Substitutions in a minibinder against a DUF4197 domain-containing protein

The target was a DUF4197 domain-containing protein from Gammaproteobacteria.

Target sequence: MRLLTAITLSGSLLALSACAGLGGSNTGSASGSATASTNSSVATQSQTQQFIAAVESKRGTALTAAEKIQLQGLAGATKLGLNNAQSGFLDKIGAQVGLDGTVVAALFPQAGKPVSESSVVSKLESKLGKKLTSADQAAVKAATSLRNNSVGGLKSTLASNIGSRIGMDASVVESLLPLLGF

Starting binder sequence: DDDDDEGEEIFLFIIIFLSNFSRAETPEELLEAAETIIEEIEERKDDDHIEEFKYYLEAIEQDILEAIEEEQ

Predicted starting complex, target first:
């Protein structure tokens, strides 16, 4: 019954959580994810609160605490996936053309938005000071296409899943996704 | 294959999580959905991206448990 001891009617901890008391969360704020909260949850939390507020406004009713956690989890996992797709993309194109990862990351800082294949090639050529070979261009464009497909798939899946869960049109949810920073 | 699919495994886990987590109707089901993915990931912990996702899921589990305690 240890899991079931969590059944207590304690609204005071909920109020702390609701205050973005994420900072006031006594147990988990530092320990629960040195890596995950540092890289994902801190930035995502502020954006997620704005997204939830916009969802509530569009739906016309408040989300329950369970629905808010559900949306937080879905949004955070999606942002993690977008960040990983970006990291893989940067690694591939950097290795392809011989640029340091820090340099490539500075050229393409946005993780959650599609990027033009020709723009990627042009930015790499400008940084290198030379034209890419045809083989390097093709590889960079293929990596860019894969990244863009991953971005689109994750965002479409997120919007569809949220819309189904809370009874909103997926296209409305998708229009709110930029509030999450993608 | 010779193609670099390094990020593909983590994307599969994320897609599965999105589907399972979005279908949960109770906080207990939310917890189960997260735990299911964590167990699957434990079998494949040779990748830093997978470890990052595991830590994220563990953080969500803590949030769910706190919400259960506060609502119940």

All structures and binding effects described here were predicted by computation, and none was measured in a laboratory.

1. The first design carried Ser19→Asn/Asp63→Ile. Binder Ser19, in helix 1, had grazed target Asn161, and Asp63, in helix 3, had grazed target Ile69. The design was a better predicted binder than the start and became the current lead. Asn19 hydrogen-bonded to Asn161, and Ile63 packed against Ile69. Pairing amide with amide and hydrocarbon with hydrocarbon plausibly helped, though the credit could not be divided.

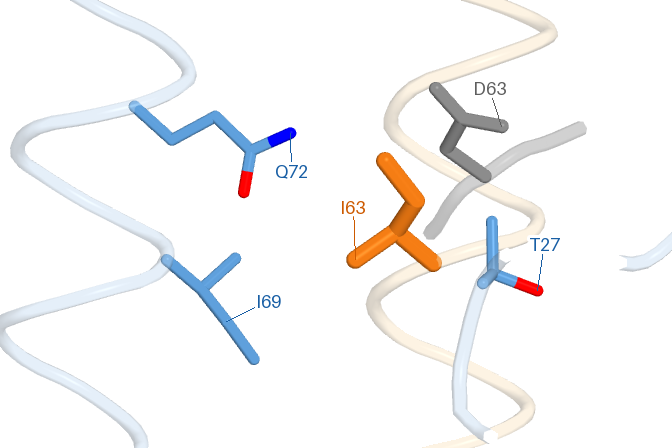
Asp63→Ile near target Ile69 and Gln72, with the old side chain in gray, the new one in orange and target residues in blue. Dashes in these pictures mark polar contacts in a single prediction; a bond that most other predictions lack is treated as absent in the text.

2. In Arg23→Glu/Pro27→Ala, Arg23 had lightly touched target Gln70, and Pro27, in helix 2, had rested against target Ala66. This design came out far behind the current lead in the prediction. Neither new residue kept a steady contact, and binder Ala24 lost its backbone hydrogen bond to target Arg165. Reversing a charge or removing the rigid proline may have unsettled the turn between the helices.

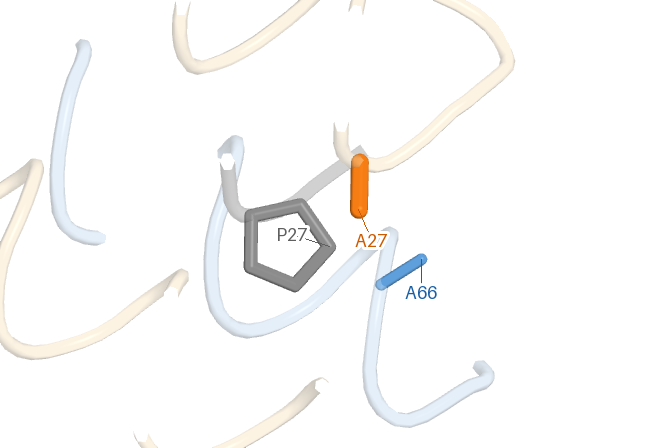
Pro27→Ala beside target Ala66.

3. Phe53→Tyr/Glu58→Asp altered helix 3, where Phe53 had brushed target Ala77 and Leu80 and Glu58 had no steady contact. The pair was predicted to be strongly deleterious, and no reliable binding pose emerged. Such slight original contacts did not explain the loss.

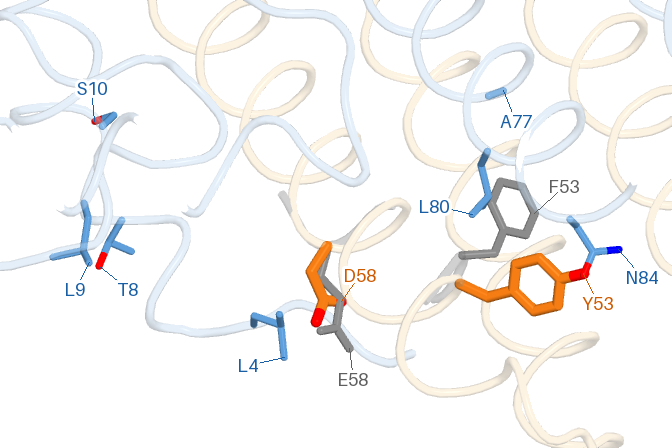
Phe53→Tyr/Glu58→Asp, with target residues including Ala77, Leu80 and Asn84.

4. Ser22→Asp/Leu65→Phe replaced a serine that lay against target Leu74 and Asn161 and made a backbone hydrogen bond to target Gln70. Leu65 had no lasting contact. The result was a much poorer predicted binder that could not be placed with confidence. A carboxylate may have been costly to bury beside Leu74, although Phe65 could also have contributed.

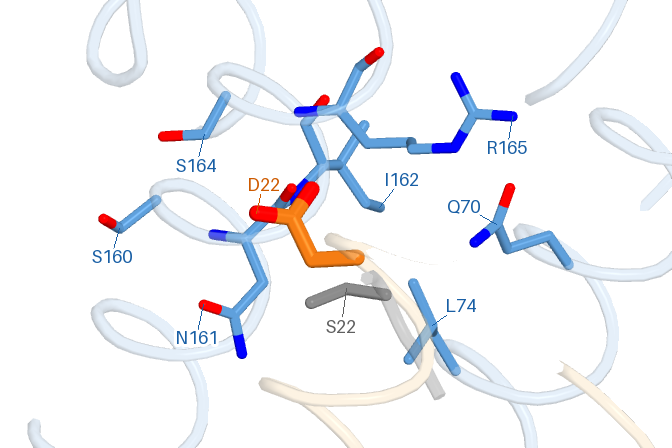
Ser22→Asp laid onto the earlier design's pose, near target Gln70, Leu74 and Asn161.

5. Glu61→Arg/Glu70→Gln changed binder residues in helix 3 that made no steady contact with the target. The substitutions were predicted to be neutral and were not retained. The new side chains also stayed clear of the target, which probably explained why the change in charge mattered little.

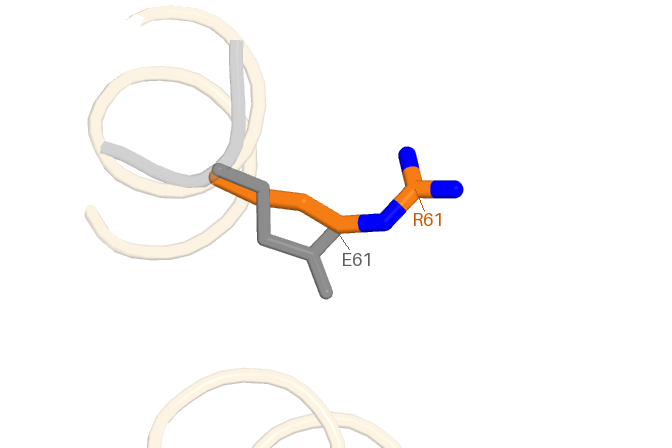
Glu61→Arg with the old binder laid onto the new pose and no target residue close enough to draw.

6. Asp5→Asn/Ile10→Lys fell early in helix 1, where Ile10 had packed against target Asn84 and Asp5 had no stable contact. The design finished far behind in the prediction. Lys10 still met Asn84, and binder Gly7 gained a backbone hydrogen bond to it, but the pose moved and binder Pro27 left target Ala66. Lysine may have replaced the hydrophobic isoleucine poorly.

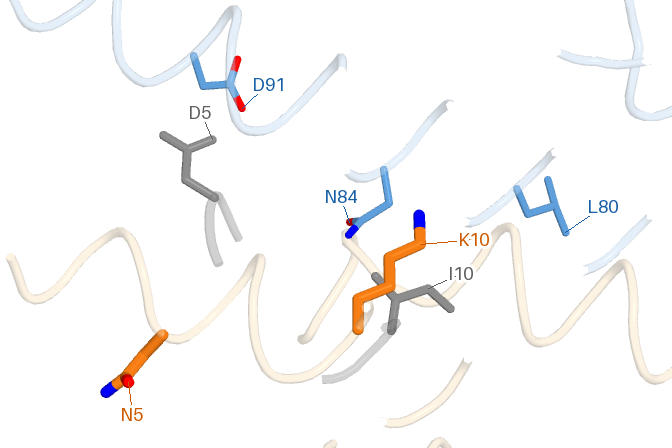
Asp5→Asn/Ile10→Lys, with target Leu80, Asn84 and Asp91.

7. The next design was Ala24→Glu/Glu58→Asn. The backbone of Ala24, in the loop after helix 1, had hydrogen-bonded to target Gln70 and Arg165, whereas Glu58 had no steady partner. It was a far poorer predicted binder, with no dependable pose. As in design 3, Glu58 had been exchanged for a shorter residue less favorable to helices, which hinted at a structural role.

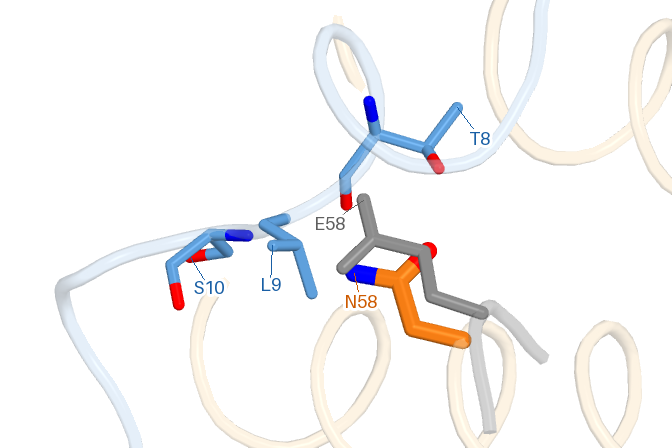
Glu58→Asn laid onto the earlier design's pose, near target Thr8, Leu9 and Ser10.

8. Phe11→Ala/Glu51→Ala removed a helix 1 ring that had packed against target Gly81, Ala85, Ser150 and Leu154, along with a glutamate lacking steady contacts. The predicted effect was strongly deleterious. Ala11 only skimmed Ser150 and Leu154, and the shifted binder lost its hydrogen bond from Ser22 to target Gln70. A methyl group was probably too small to fill the space between these target helices.

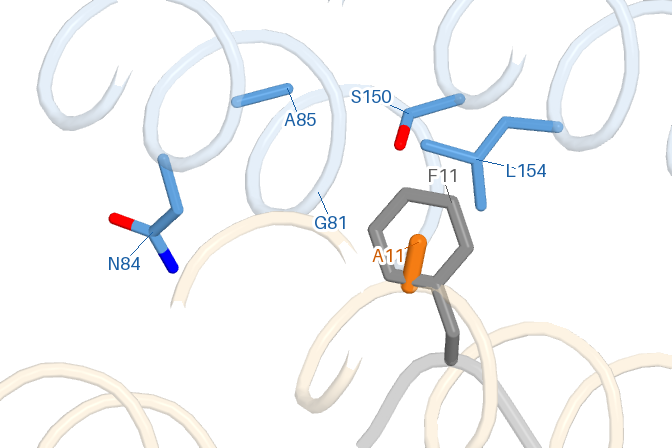
Phe11→Ala among target Gly81, Ala85, Ser150 and Leu154.

9. Phe11→Gln/Phe53→Met changed the same ring together with the one that had brushed target Ala77 and Leu80. This design fell well behind the current lead in the prediction and had no trustworthy pose. Polar, flexible glutamine was probably a poor match for the largely nonpolar site of Phe11, though the effect of Met53 could not be separated.

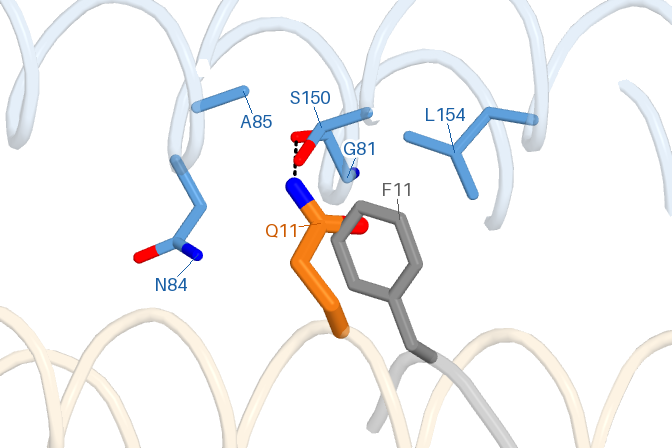
Phe11→Gln among target Gly81, Ala85, Ser150 and Leu154.

10. Phe11→Glu/Phe53→Tyr again replaced the rings beside target Leu154 and Leu80, respectively. It was a much poorer predicted binder, and its placement was uncertain. Tyr53 had already appeared in a heavy loss, so Glu11 could not take all the blame. Still, small, polar and charged replacements had all fared badly at position 11, consistent with a need for hydrophobic bulk.

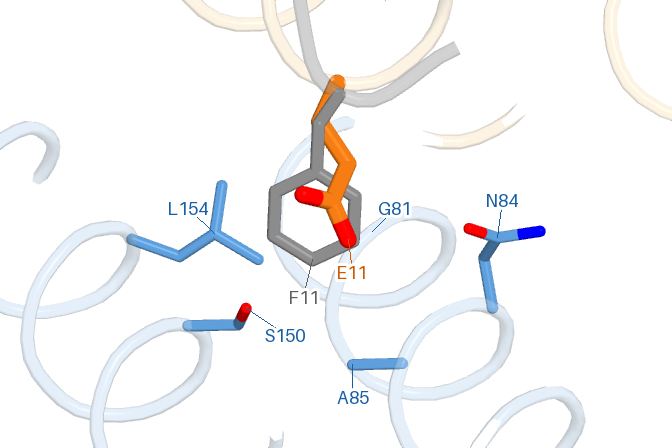
Phe11→Glu laid onto the earlier design's pose, among target Gly81, Ala85, Ser150 and Leu154.

11. In Leu30→Met/Tyr56→Phe, Leu30 of helix 2 had packed against target Ile69 and Gln70. Tyr56 of helix 3 had covered target Gly73, Gly76, Ala77 and Leu80 and hydrogen-bonded to the backbone of Gln72 and Gly73. The design came out ahead in the prediction and became the current lead. Met30 reached Ala66 and Gln70, while Phe56 kept the ring packing without the hydrogen bonds. The hydroxyl thus seemed dispensable, and flexible methionine may have fitted its site better.

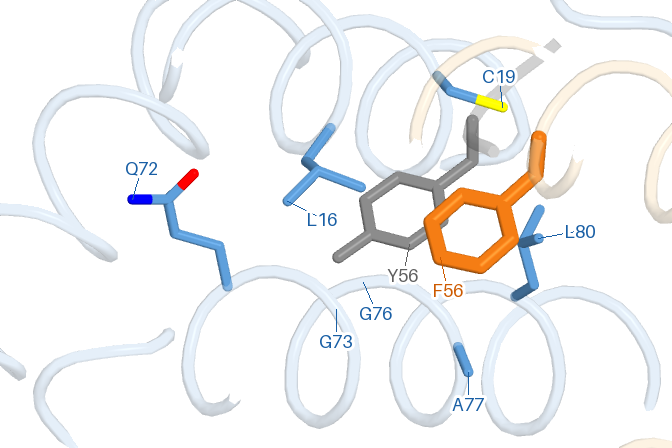
Tyr56→Phe against target Gln72, Gly73, Gly76, Ala77 and Leu80.

12. Ile10→His/Phe56→Val replaced an isoleucine that now only grazed target Asn84 and the ring spanning target Gly73 to Leu80. The pair was predicted to be deleterious. His10 gained a hydrogen bond to Asn84, but Val56 reached only Leu80, and binder Ile14 lost target Ala77. Glycine and alanine leave a flat patch on a helix, which valine was probably too short to cover.

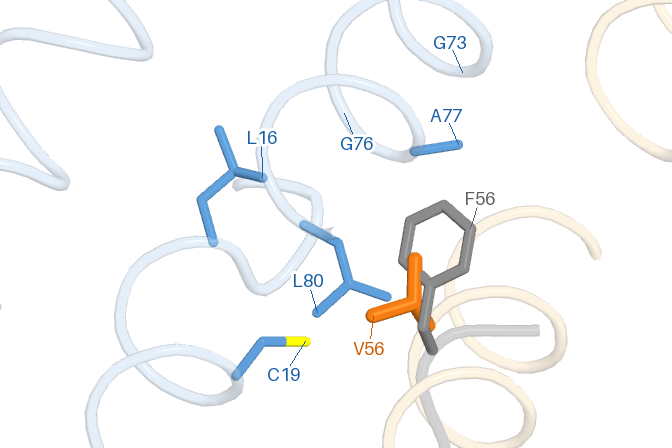
Phe56→Val near target Gly73, Gly76, Ala77 and Leu80.

13. Phe21→Leu/Glu66→Gln altered a helix 1 ring that had lain against target Gln70, Gly73 and Leu74, and a glutamate with no steady contact. A far poorer predicted binder resulted. Leu21 kept the backbone hydrogen bond to Gln70 but no longer packed against that residue, while Gln66 grazed target Gly23. Leucine may have covered this shallow surface less well than a flat ring.

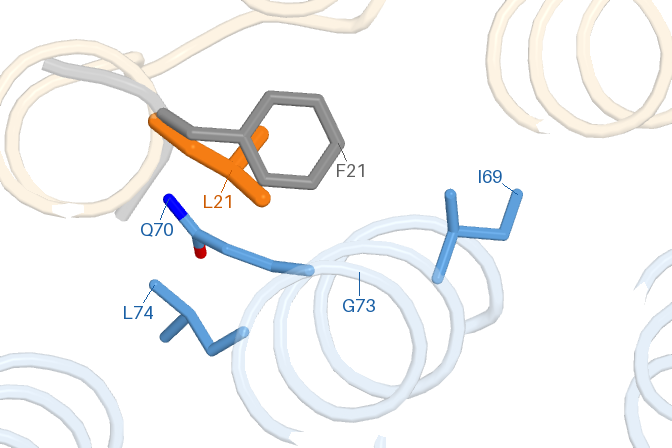
Phe21→Leu beside target Gln70, Gly73 and Leu74.

14. Ala24→Glu/Phe56→Tyr revisited the loop residue bonded to target Gln70 and Arg165 and the ring over target Gly73 to Leu80. The design came out about level in the prediction, and the current lead stood. Glu24 preserved the backbone hydrogen bonds, and Tyr56 bonded to the target backbone at Gln72, Gly73 and Ala77. Unless the effects cancelled, either ring suited position 56, and the loss in design 7 more likely came from Asn58.

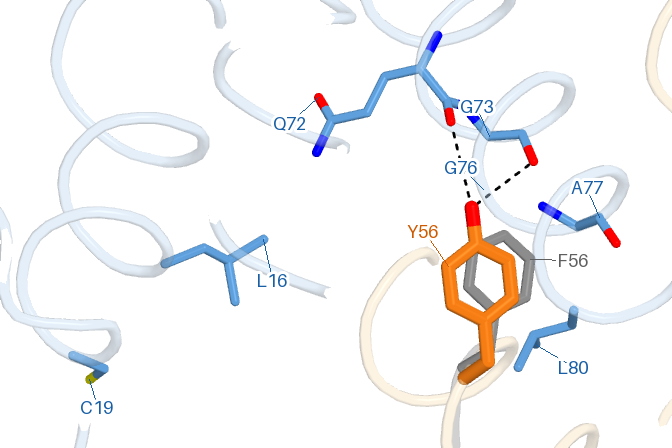
Phe56→Tyr against target Gln72, Gly73, Gly76, Ala77 and Leu80.

15. In Ala33→Val/Ile60→Met, Ala33 of helix 2 had no steady target contact, and Ile60 of helix 3 had packed against target Gly73. This was a better predicted binder and became the current lead. Met60 stayed on Gly73, Val33 remained off the target, and binder Pro27 regained a contact with target Ala66 that design 11 had lost. The gain may have come from subtle repacking of the binder's helices, but neither substitution was tested alone.

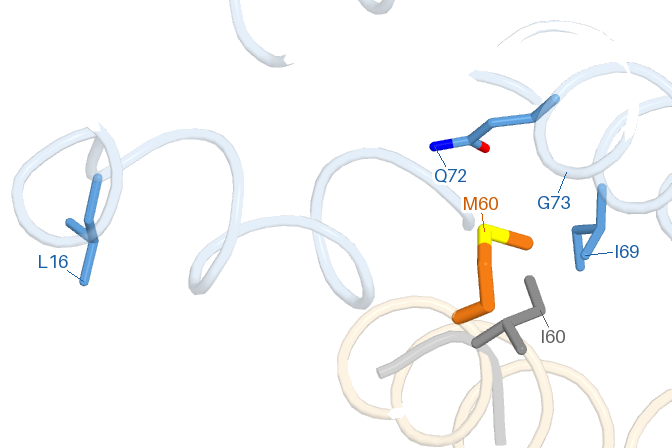
Ile60→Met near target Ile69, Gln72 and Gly73.

16. Phe21→Leu/Ala24→Pro changed the ring on target Gln70, Gly73 and Leu74 and the loop residue bonded to Gln70 and Arg165. The combination was predicted to be highly deleterious. Leu21 retained its partners, but Pro24 lost the bond to Arg165, and binder Ser22 lost its hold on Gln70 and Leu74. Proline restricts the backbone and lacks an amide hydrogen, so it may have distorted the loop, adding to any cost of Leu21.

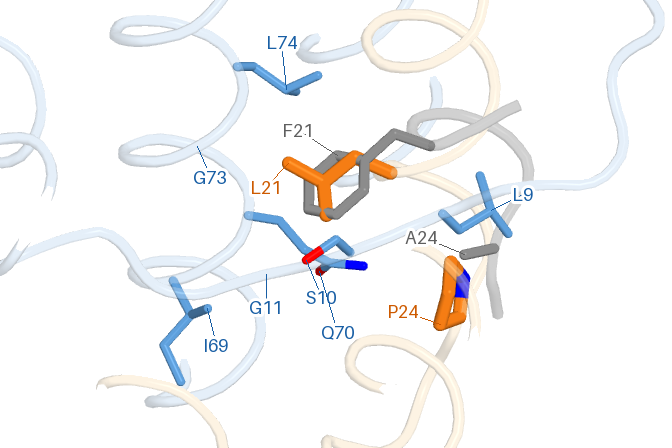
Phe21→Leu/Ala24→Pro, with target residues including Gln70, Gly73 and Leu74.

17. Phe56→Asn/Glu70→Asp replaced the ring across target Gly73, Gly76, Ala77 and Leu80 and a binder glutamate without steady contacts. The prediction put this design far behind. Asn56 touched only Leu80, while binder Ile14 and Ile63 lost target Ala77 and Ile69, respectively. Like valine, asparagine was probably too small for the patch, and it was polar as well.

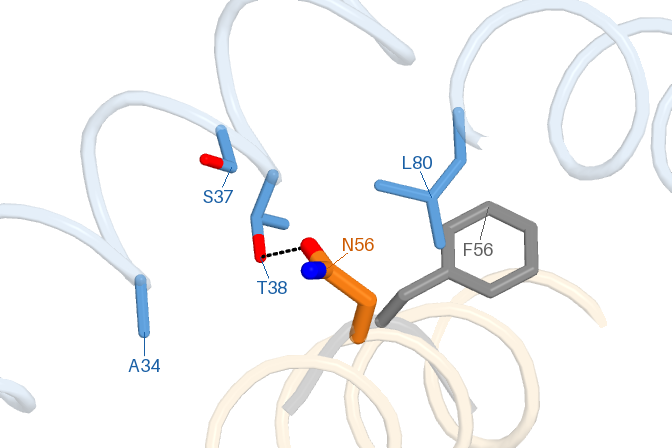
Phe56→Asn with the old binder laid onto the new pose, near target Ala34, Ser37, Thr38 and Leu80.

18. Phe21→Leu/Asp48→Thr paired the ring on target Gln70, Gly73 and Leu74 with an aspartate that had no steady contact. The design was a poorer predicted binder. Thr48 stayed off the target, and Leu21 again lost the packing against Gln70, although binder Leu18 gained target Ala77. Leu21 had now accompanied a loss with each of three different partners, suggesting that the ring mattered.

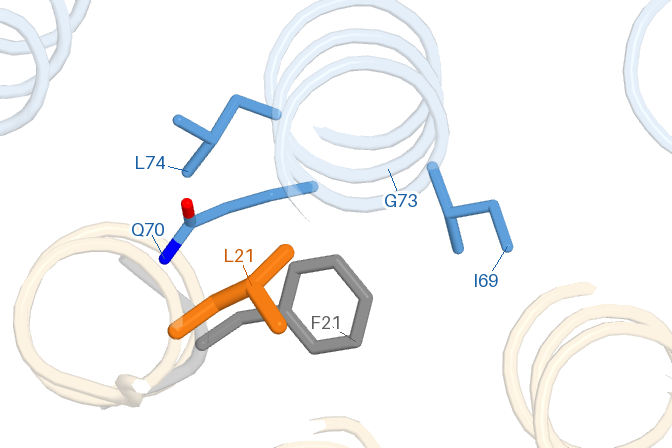
Phe21→Leu beside target Ile69, Gln70, Gly73 and Leu74.

Design 15 was the best overall. It carried Ser19→Asn/Leu30→Met/Ala33→Val/Tyr56→Phe/Ile60→Met/Asp63→Ile and was a far better predicted binder than the start, with a confidently modelled interface.

Final binder sequence: DDDDDEGEEIFLFIIIFLNNFSRAETPEEMLEVAETIIEEIEERKDDDHIEEFKYFLEAMEQIILEAIEEEQ

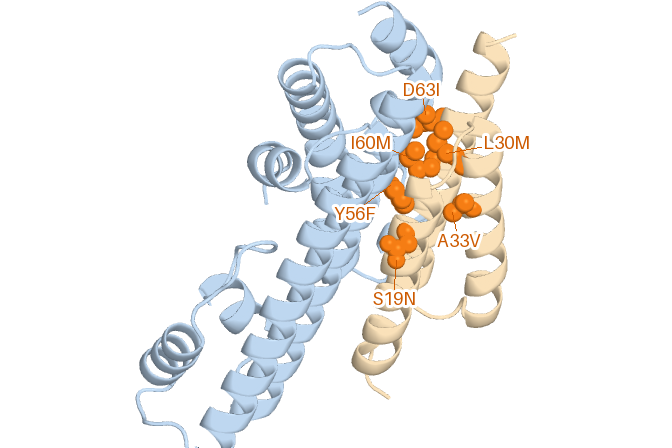
The final complex, with the target in pale blue, the binder in pale orange and side chains that differ from the start as orange spheres.

The predictions favored broad hydrophobic coverage of the target's helices, though paired substitutions left individual contributions uncertain. Aromatic binder residues appeared central: Phe11 on target Ser150 and Leu154, Phe21 on target Gln70, Gly73 and Leu74, and Phe or Tyr56 over target Gly73, Gly76, Ala77 and Leu80. Binder Ile14, Ile15, Phe17 and Leu18, never varied, filled out this face. Nonpolar Pro27, Met30, Met60 and Ile63 extended it over the target stretch from Ala66 to Gly73.

The favored polar contacts joined binder Asn19 to target Asn161, binder His49 to target Asn84, and the backbone of binder residues 21, 22 and 24 to target Gln70, with residue 24 also bonding to Arg165. The predictions argued against smaller or polar replacements for the central rings, aspartate at position 22 and proline at position 24. More tentatively, they favored leaving binder Ile10, Arg23, Phe53 and Glu58 unchanged.